Single-residue variants of a nanobody against a Variovorax KTSC domain-containing protein

The target was a KTSC domain-containing protein from Variovorax.

Target sequence: MNTYRTLNQATGVARTLSAQDRTVIVYRTSDERYVTASPKDPVLGTIEGVYRNGYAVRTVLTRG

Starting nanobody, numbered sequentially along the chain: QVQLVESGGGLVQPGGSLRLSCAASGFTSDDYQDTWVRQAPGKGPEWIATINYNGRTYYADSTKGRFTISRDNAKNTLYLQMTSLKPEDTALYYCARLDYDPYTGDFYYYRGPGTQVTVSS

The two are predicted to dock like this:
């Protein structure tokens, strides 16, 4: 929903928005901007981080 | 075992076409979205396209009109149709799945090992 110029700005907002067990995704767009999104929003970029209750949550990376 | 495996890369001349496939196995959730991302040597990852859980598609401006994302849910396979290929499309292409479990709040980000596309005369 909101777009920010730096990763640090987007991360700070995402930590706050992730209160009360909400999950918030931060992704980087092709224009080198950073977006905070909910899991139901389309992800239109590369994921930079995922936050819940103010903490980065574990993501599972698999290469098969 | 959860797995994403890309195929269909190779060497192609400028102006050519390729179709990439990404086979998904071991997933149990229906609540996911899939993306294609590419990475050229010495560069950061570049998002190409997304197909979300309801089948809507979205494209980066750099490849819009030339690349098409699609998904066959019965085969659990994601595709990227590439046309009018240019040398600057040379990169490792990988698929990724963003899988959210609304009951646990767990979020899973999976990516495959990628398939190399090289566009050269």
């Amino acid at each position: 929903m909101n777009t920010y110029r730096t990763l640090n700005q987007a991360t700070g907002v995402a930590r706050t928005l992730s209160a009360q067990d909400r999950t918030v995704i931060v992704y980087r767009t092709s224009d080198e901007r950073y977006v905070t999104a909910s899991p139901k929003d389309p992800v239109l970029g590369t994921i930079e981080g995922v936050y819940r209750n103010g903490y980065a949550v574990r993501t599972v990376l698999t290469r098969g | 075992q959860v797995q994403l495996v890309e195929s269909g890369g190779g060497l192609v001349q400028p102006g050519g076409s390729l179709r990439l496939s990404c086979a998904a196995s071991g997933f149990t959730s229906d609540d996911y979205q899939d993306t294609w991302v590419r990475q050229a040597p010495g560069k950061g990852p570049e998002w190409i396209a997304t197909i979300n859980y309801n089948g809507r598609t979205y494209y980066a401006d750099s490849t819009k009109g030339r690349f098409t994302i699609s998904r066959d849910n019965a085969k659990n396979t994601l595709y990227l149709q590439m046309t009018s290929l240019k040398p600057e499309d040379t990169a490792l292409y990988y698929c990724a799945r963003l899988d959210y479990d609304p009951y646990t709040g767990d979020f899973y980000y999976y990516r495959g090992p990628g398939t190399q596309v090289t566009v050269s005369s």

All structures and binding outcomes described here were computed by a model, and none was measured.

1. The predicted effect of Y109->M, in the binder's CDR3, was in a word neutral. Methionine lay against target I47 and L61, as tyrosine had, and added a backbone-to-backbone hydrogen bond with target V60. The aromatic ring therefore appeared dispensable, and the starting design remained the parent.

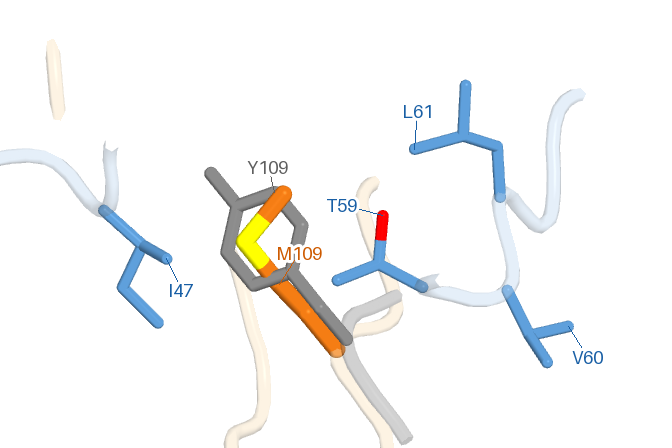
Y109->M beside target I47, T59, V60 and L61, with the old side chain in gray, the new one in orange and target residues in blue. Dashes in these pictures mark polar contacts in a single prediction; a bond that most other predictions lack is treated as absent in the text.

2. Predicted binding by the N52->L variant surpassed that of the parent. This CDR2 asparagine had only grazed target P42, whereas leucine settled against it, plausibly because a nonpolar side chain suits the proline ring. Elsewhere, binder D106 gained a salt bridge with target R52, and binder F107 lost contact with target I47. This variant became the parent.

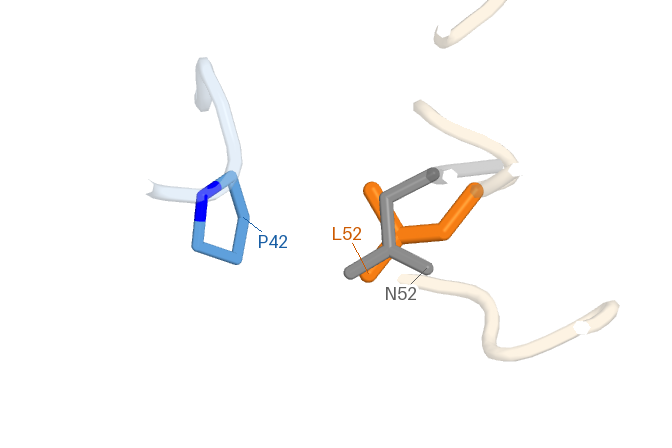
N52->L beside target P42.

3. Applied to this parent, Y58->R yielded a looser predicted binder and was dropped. The CDR2 tyrosine had covered target P42 and L44, while arginine reached only L44. Placing a charge beside this nonpolar stretch of target loop may have been unfavorable.

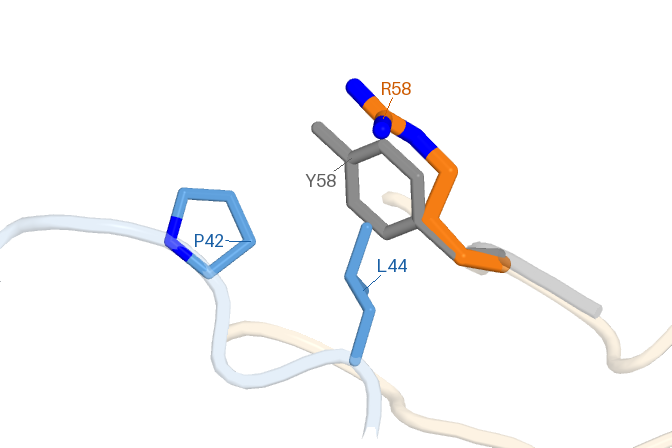
Y58->R beside target P42 and L44.

4. In a word, Y100->F was neutral in the model, and the parent was retained. Both rings rested against target T23 and P39, suggesting that the hydroxyl of this CDR3 tyrosine contributed little.

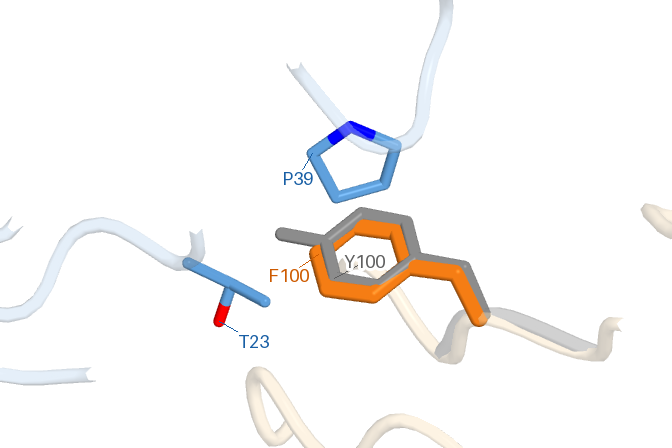
Y100->F with target T23 and P39.

5. Computed binding by the Y110->M variant resembled that of the parent. Neither side chain at this CDR3 position touched the target consistently in this background. The salt bridge between binder D106 and target R52 disappeared without evident cost. The edit was not kept.

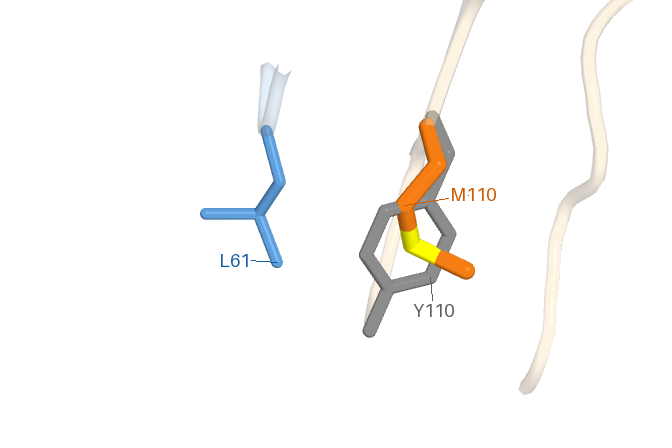
Y110->M with target L61.

6. The Y109->Q edit yielded a binder predicted to be equivalent to the parent, which stayed in place. Glutamine preserved the tyrosine's contact with target I47, so the position seemed to accept a polar, uncharged side chain as readily as a nonpolar one.

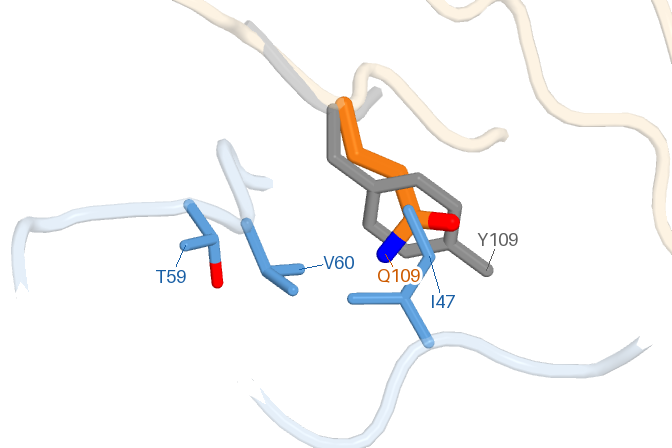
Y109->Q with target I47, T59 and V60.

7. The modelled result of Y58->I was best summed up as neutral, and the parent was unchanged. Like arginine, isoleucine kept the contact with target L44 and gave up the one with P42. The arginine penalty thus more likely arose from its charge or polarity than from leaving the proline.

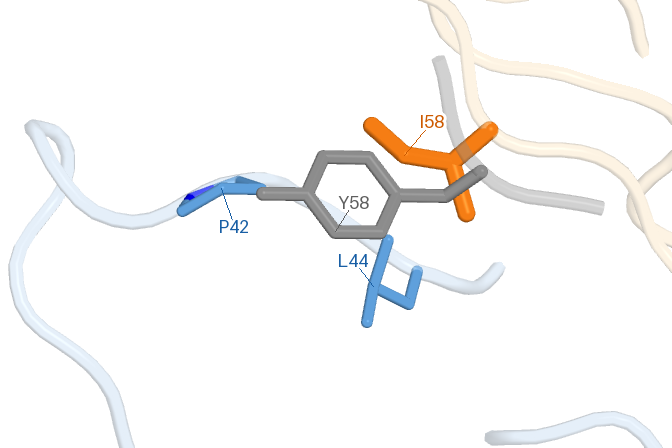
Y58->I beside target P42 and L44.

8. Predicted binding by the Q33->M variant trailed that of the parent. The CDR1 glutamine had hydrogen-bonded to the backbone of target D41 and V43 while lying against P42 and V43. Methionine kept the packing but had no amide to make those bonds, which probably explained the decline. Binder F107 also gained contact with target T23, and binder L98 lost contact with target I47. The edit was discarded.

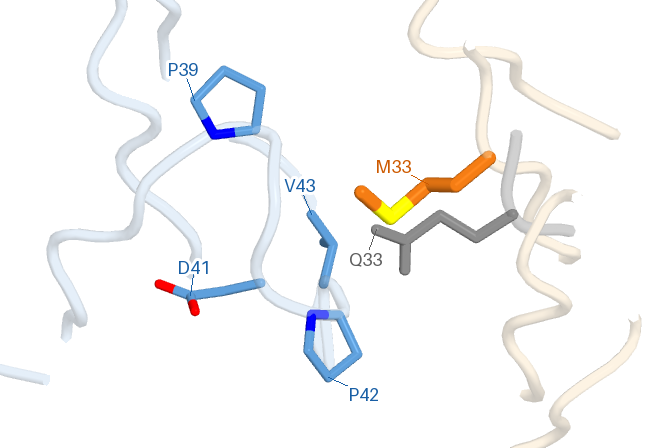
Q33->M with target P39, D41, P42 and V43.

9. Introducing Y108->R into CDR3 gave a binder computed to match the parent. Tyrosine had made no consistent contact, and arginine only brushed target V60, so little changed locally. Binder F107 regained contact with target I47 without apparent benefit, and the edit was not carried forward.

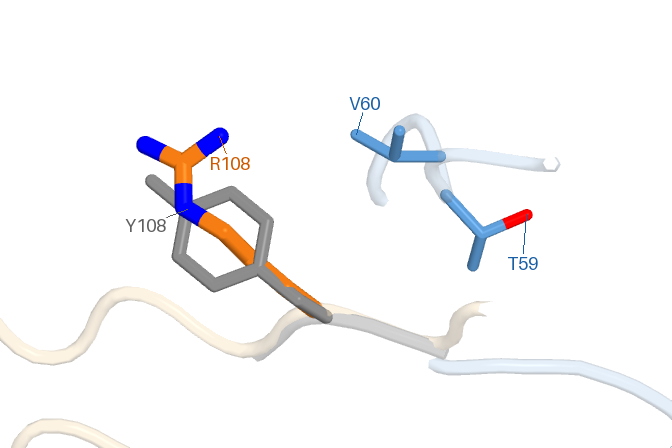
Y108->R with target T59 and V60.

10. For Y108->I, the prediction in a word was better. Where tyrosine had lacked a stable contact, isoleucine lightly touched target V57, R58 and V60, and binder F107 came to rest against target T23. These modest contacts did not fully explain the gain. A beta-branched side chain may have favored an extended backbone beside the target strand containing V60. This variant, carrying N52->L and Y108->I, became the parent.

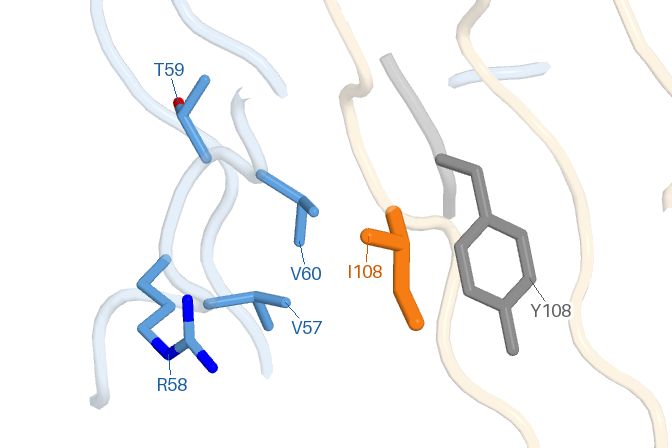
Y108->I with target V57, R58, T59 and V60.

11. Modelled binding by the Y110->K variant fell behind that of the new parent, in which binder Y110 lay across target V60 and T62. Lysine retained only the V60 contact. Binder Q3 picked up target T62, while binder F107 lost target K40. The ring, now engaged as it had not been when methionine was tried, probably covered this strand better than a flexible, charged chain. Tyrosine was retained.

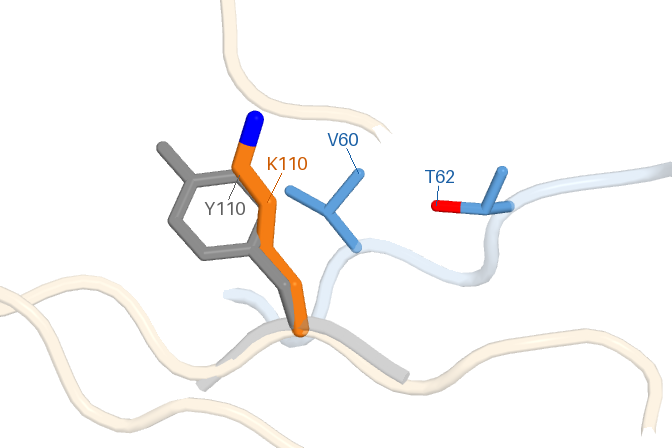
Y110->K beside target V60 and T62.

12. Applied to the same parent, Y110->D yielded a far looser predicted binder and was rejected. Aspartate gave up the contacts with target V60 and T62 and merely skimmed L61. Binder R111 lost its backbone hydrogen bond with target V60, and binder F107 lost target K40. A short, charged side chain apparently both uncovered the strand and disturbed the neighboring backbone pairing.

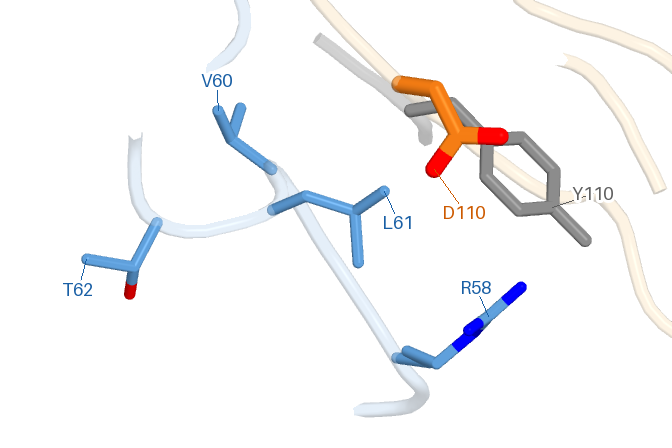
Y110->D with target R58, V60, L61 and T62.

13. Neutral was the word for the predicted effect of F107->Y. This CDR3 phenylalanine had touched target T23, P39 and K40, and tyrosine kept T23 and P39. Both the added hydroxyl and the loss of the K40 contact seemed tolerable. The parent was unchanged.

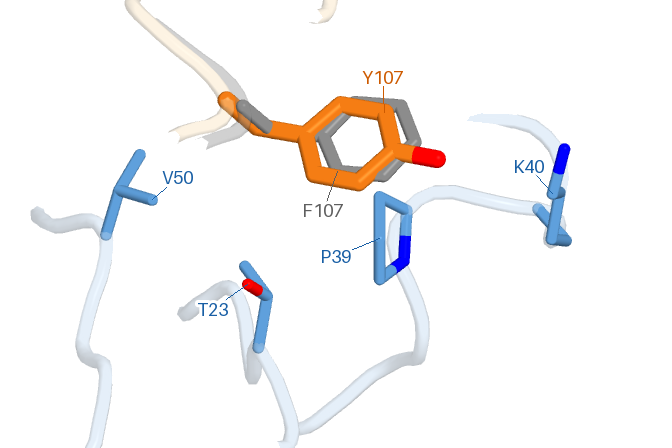
F107->Y with target T23, P39, K40 and V50.

14. Computed binding by the Y109->R variant trailed that of the parent. Arginine preserved the tyrosine's contacts with target I47 and T59 and its backbone bond with V60, and even added a hydrogen bond to T59. Binder F107 lost target K40, but that loss had been tolerated in the preceding variant. The contacts therefore did not explain the decline, although positive charge may have been unwelcome at a site containing target R52 and R58. The edit was dropped.

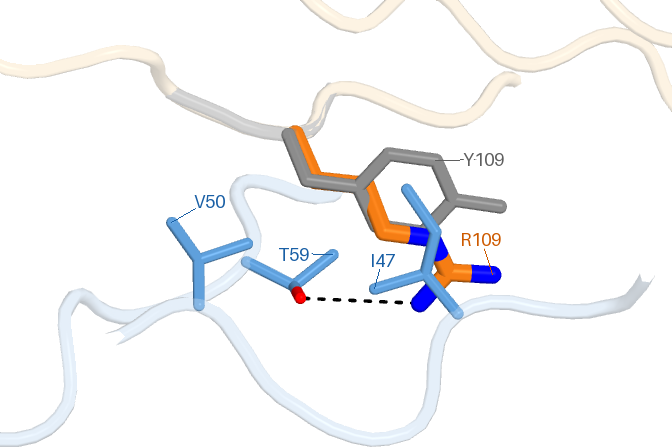
Y109->R with target I47, V50 and T59.

15. The Y109->D edit yielded a tighter predicted binder. Aspartate kept the tyrosine's contacts with target I47 and T59 and the backbone bond with V60, and the new contacts came from its neighbors. Binder I108 settled onto target V60, while binder R111 hydrogen-bonded to the backbone of target I47 and lay against T59. Binder F107 again lost target K40. With uncharged replacements neutral and arginine worse, a preference for negative charge was plausible, perhaps because it suited the target's arginines or helped position binder R111. This variant became the parent.

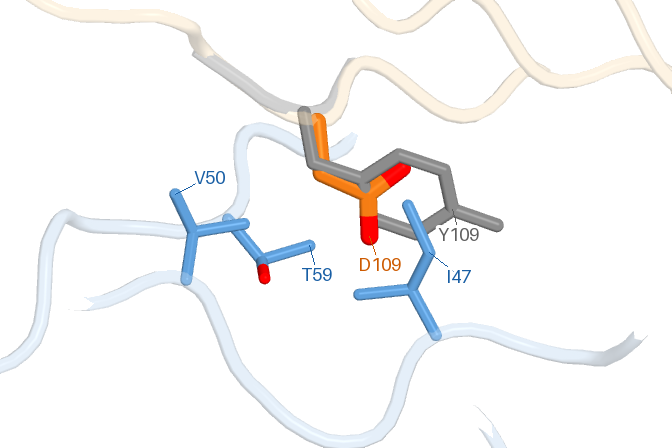
Y109->D with target I47, V50 and T59.

16. Put in a word, the modelled outcome of L98->G was worse. This CDR3 leucine had nestled among target I25, P39 and I47, whereas glycine made no lasting contact. Other contacts shifted: binder Y100 met target P39, the binder G105 backbone bonded to target T23, and binder F107 moved from target T23 to I25. Binder Q33 lost its bond to target P39, and binder D106 left target V57. The rearrangement apparently could not replace the leucine's hydrophobic packing, and the parent was kept.

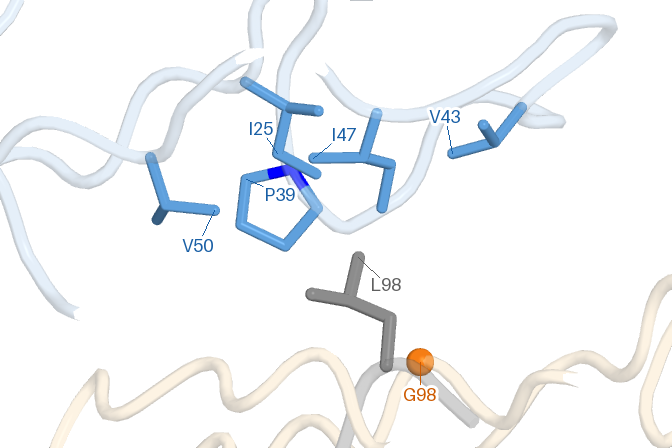
L98->G with target I25, P39, V43, I47 and V50.

17. Predicted binding by the Q33->L variant fell far below that of the parent. Glutamine had hydrogen-bonded to the backbone of target P39, D41 and V43 and rested against P42 and V43. The variant could not be placed reliably on the target, so its contacts were unknown. As with methionine, the missing amide was the likely cause, and leucine's branched shape may have fitted less well still. The edit was discarded.

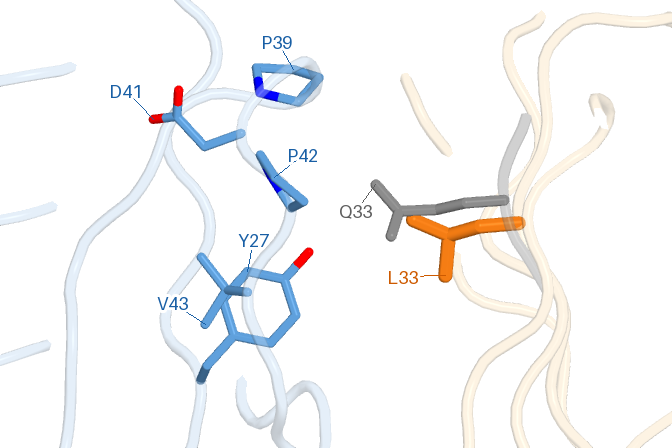
Q33->L with target Y27, P39, D41, P42 and V43.

The best design overall was variant 15, which combined N52->L, Y108->I and Y109->D. It was predicted to bind far better than the starting nanobody, and its interface was modelled with confidence.

Final sequence: QVQLVESGGGLVQPGGSLRLSCAASGFTSDDYQDTWVRQAPGKGPEWIATILYNGRTYYADSTKGRFTISRDNAKNTLYLQMTSLKPEDTALYYCARLDYDPYTGDFIDYRGPGTQVTVSS

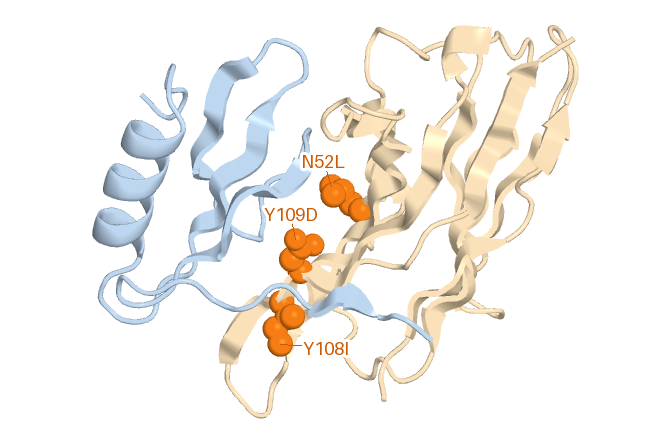
The whole final complex, with the target in pale blue, the binder in pale orange and the side chains that differ from the start as orange spheres.

Along the target loop from P39 to G45, the predictions favored backbone hydrogen bonds surrounded by nonpolar packing. Binder Q33 supplied such bonds, as did the unvaried T50. Leucine at binder position 52 covered target P42, and either tyrosine or isoleucine at binder position 58 suited target L44. Nearby, the model preferred the hydrophobic bulk of binder L98 against target I25, P39 and I47, and accepted either phenylalanine or tyrosine at binder positions 100 and 107.

Along target V57 to T62, the predictions favored backbone pairing with the binder, supported by isoleucine at binder position 108, aspartate at 109 and tyrosine at 110. Binder V37, P45, W47, T104 to D106 and R111 also formed part of the interface but were not varied. The binder changes to avoid, according to the model, were nonpolar replacements for Q33, removal of the L98 side chain, arginine at 58 or 109, and a charge of either sign at 110, especially aspartate.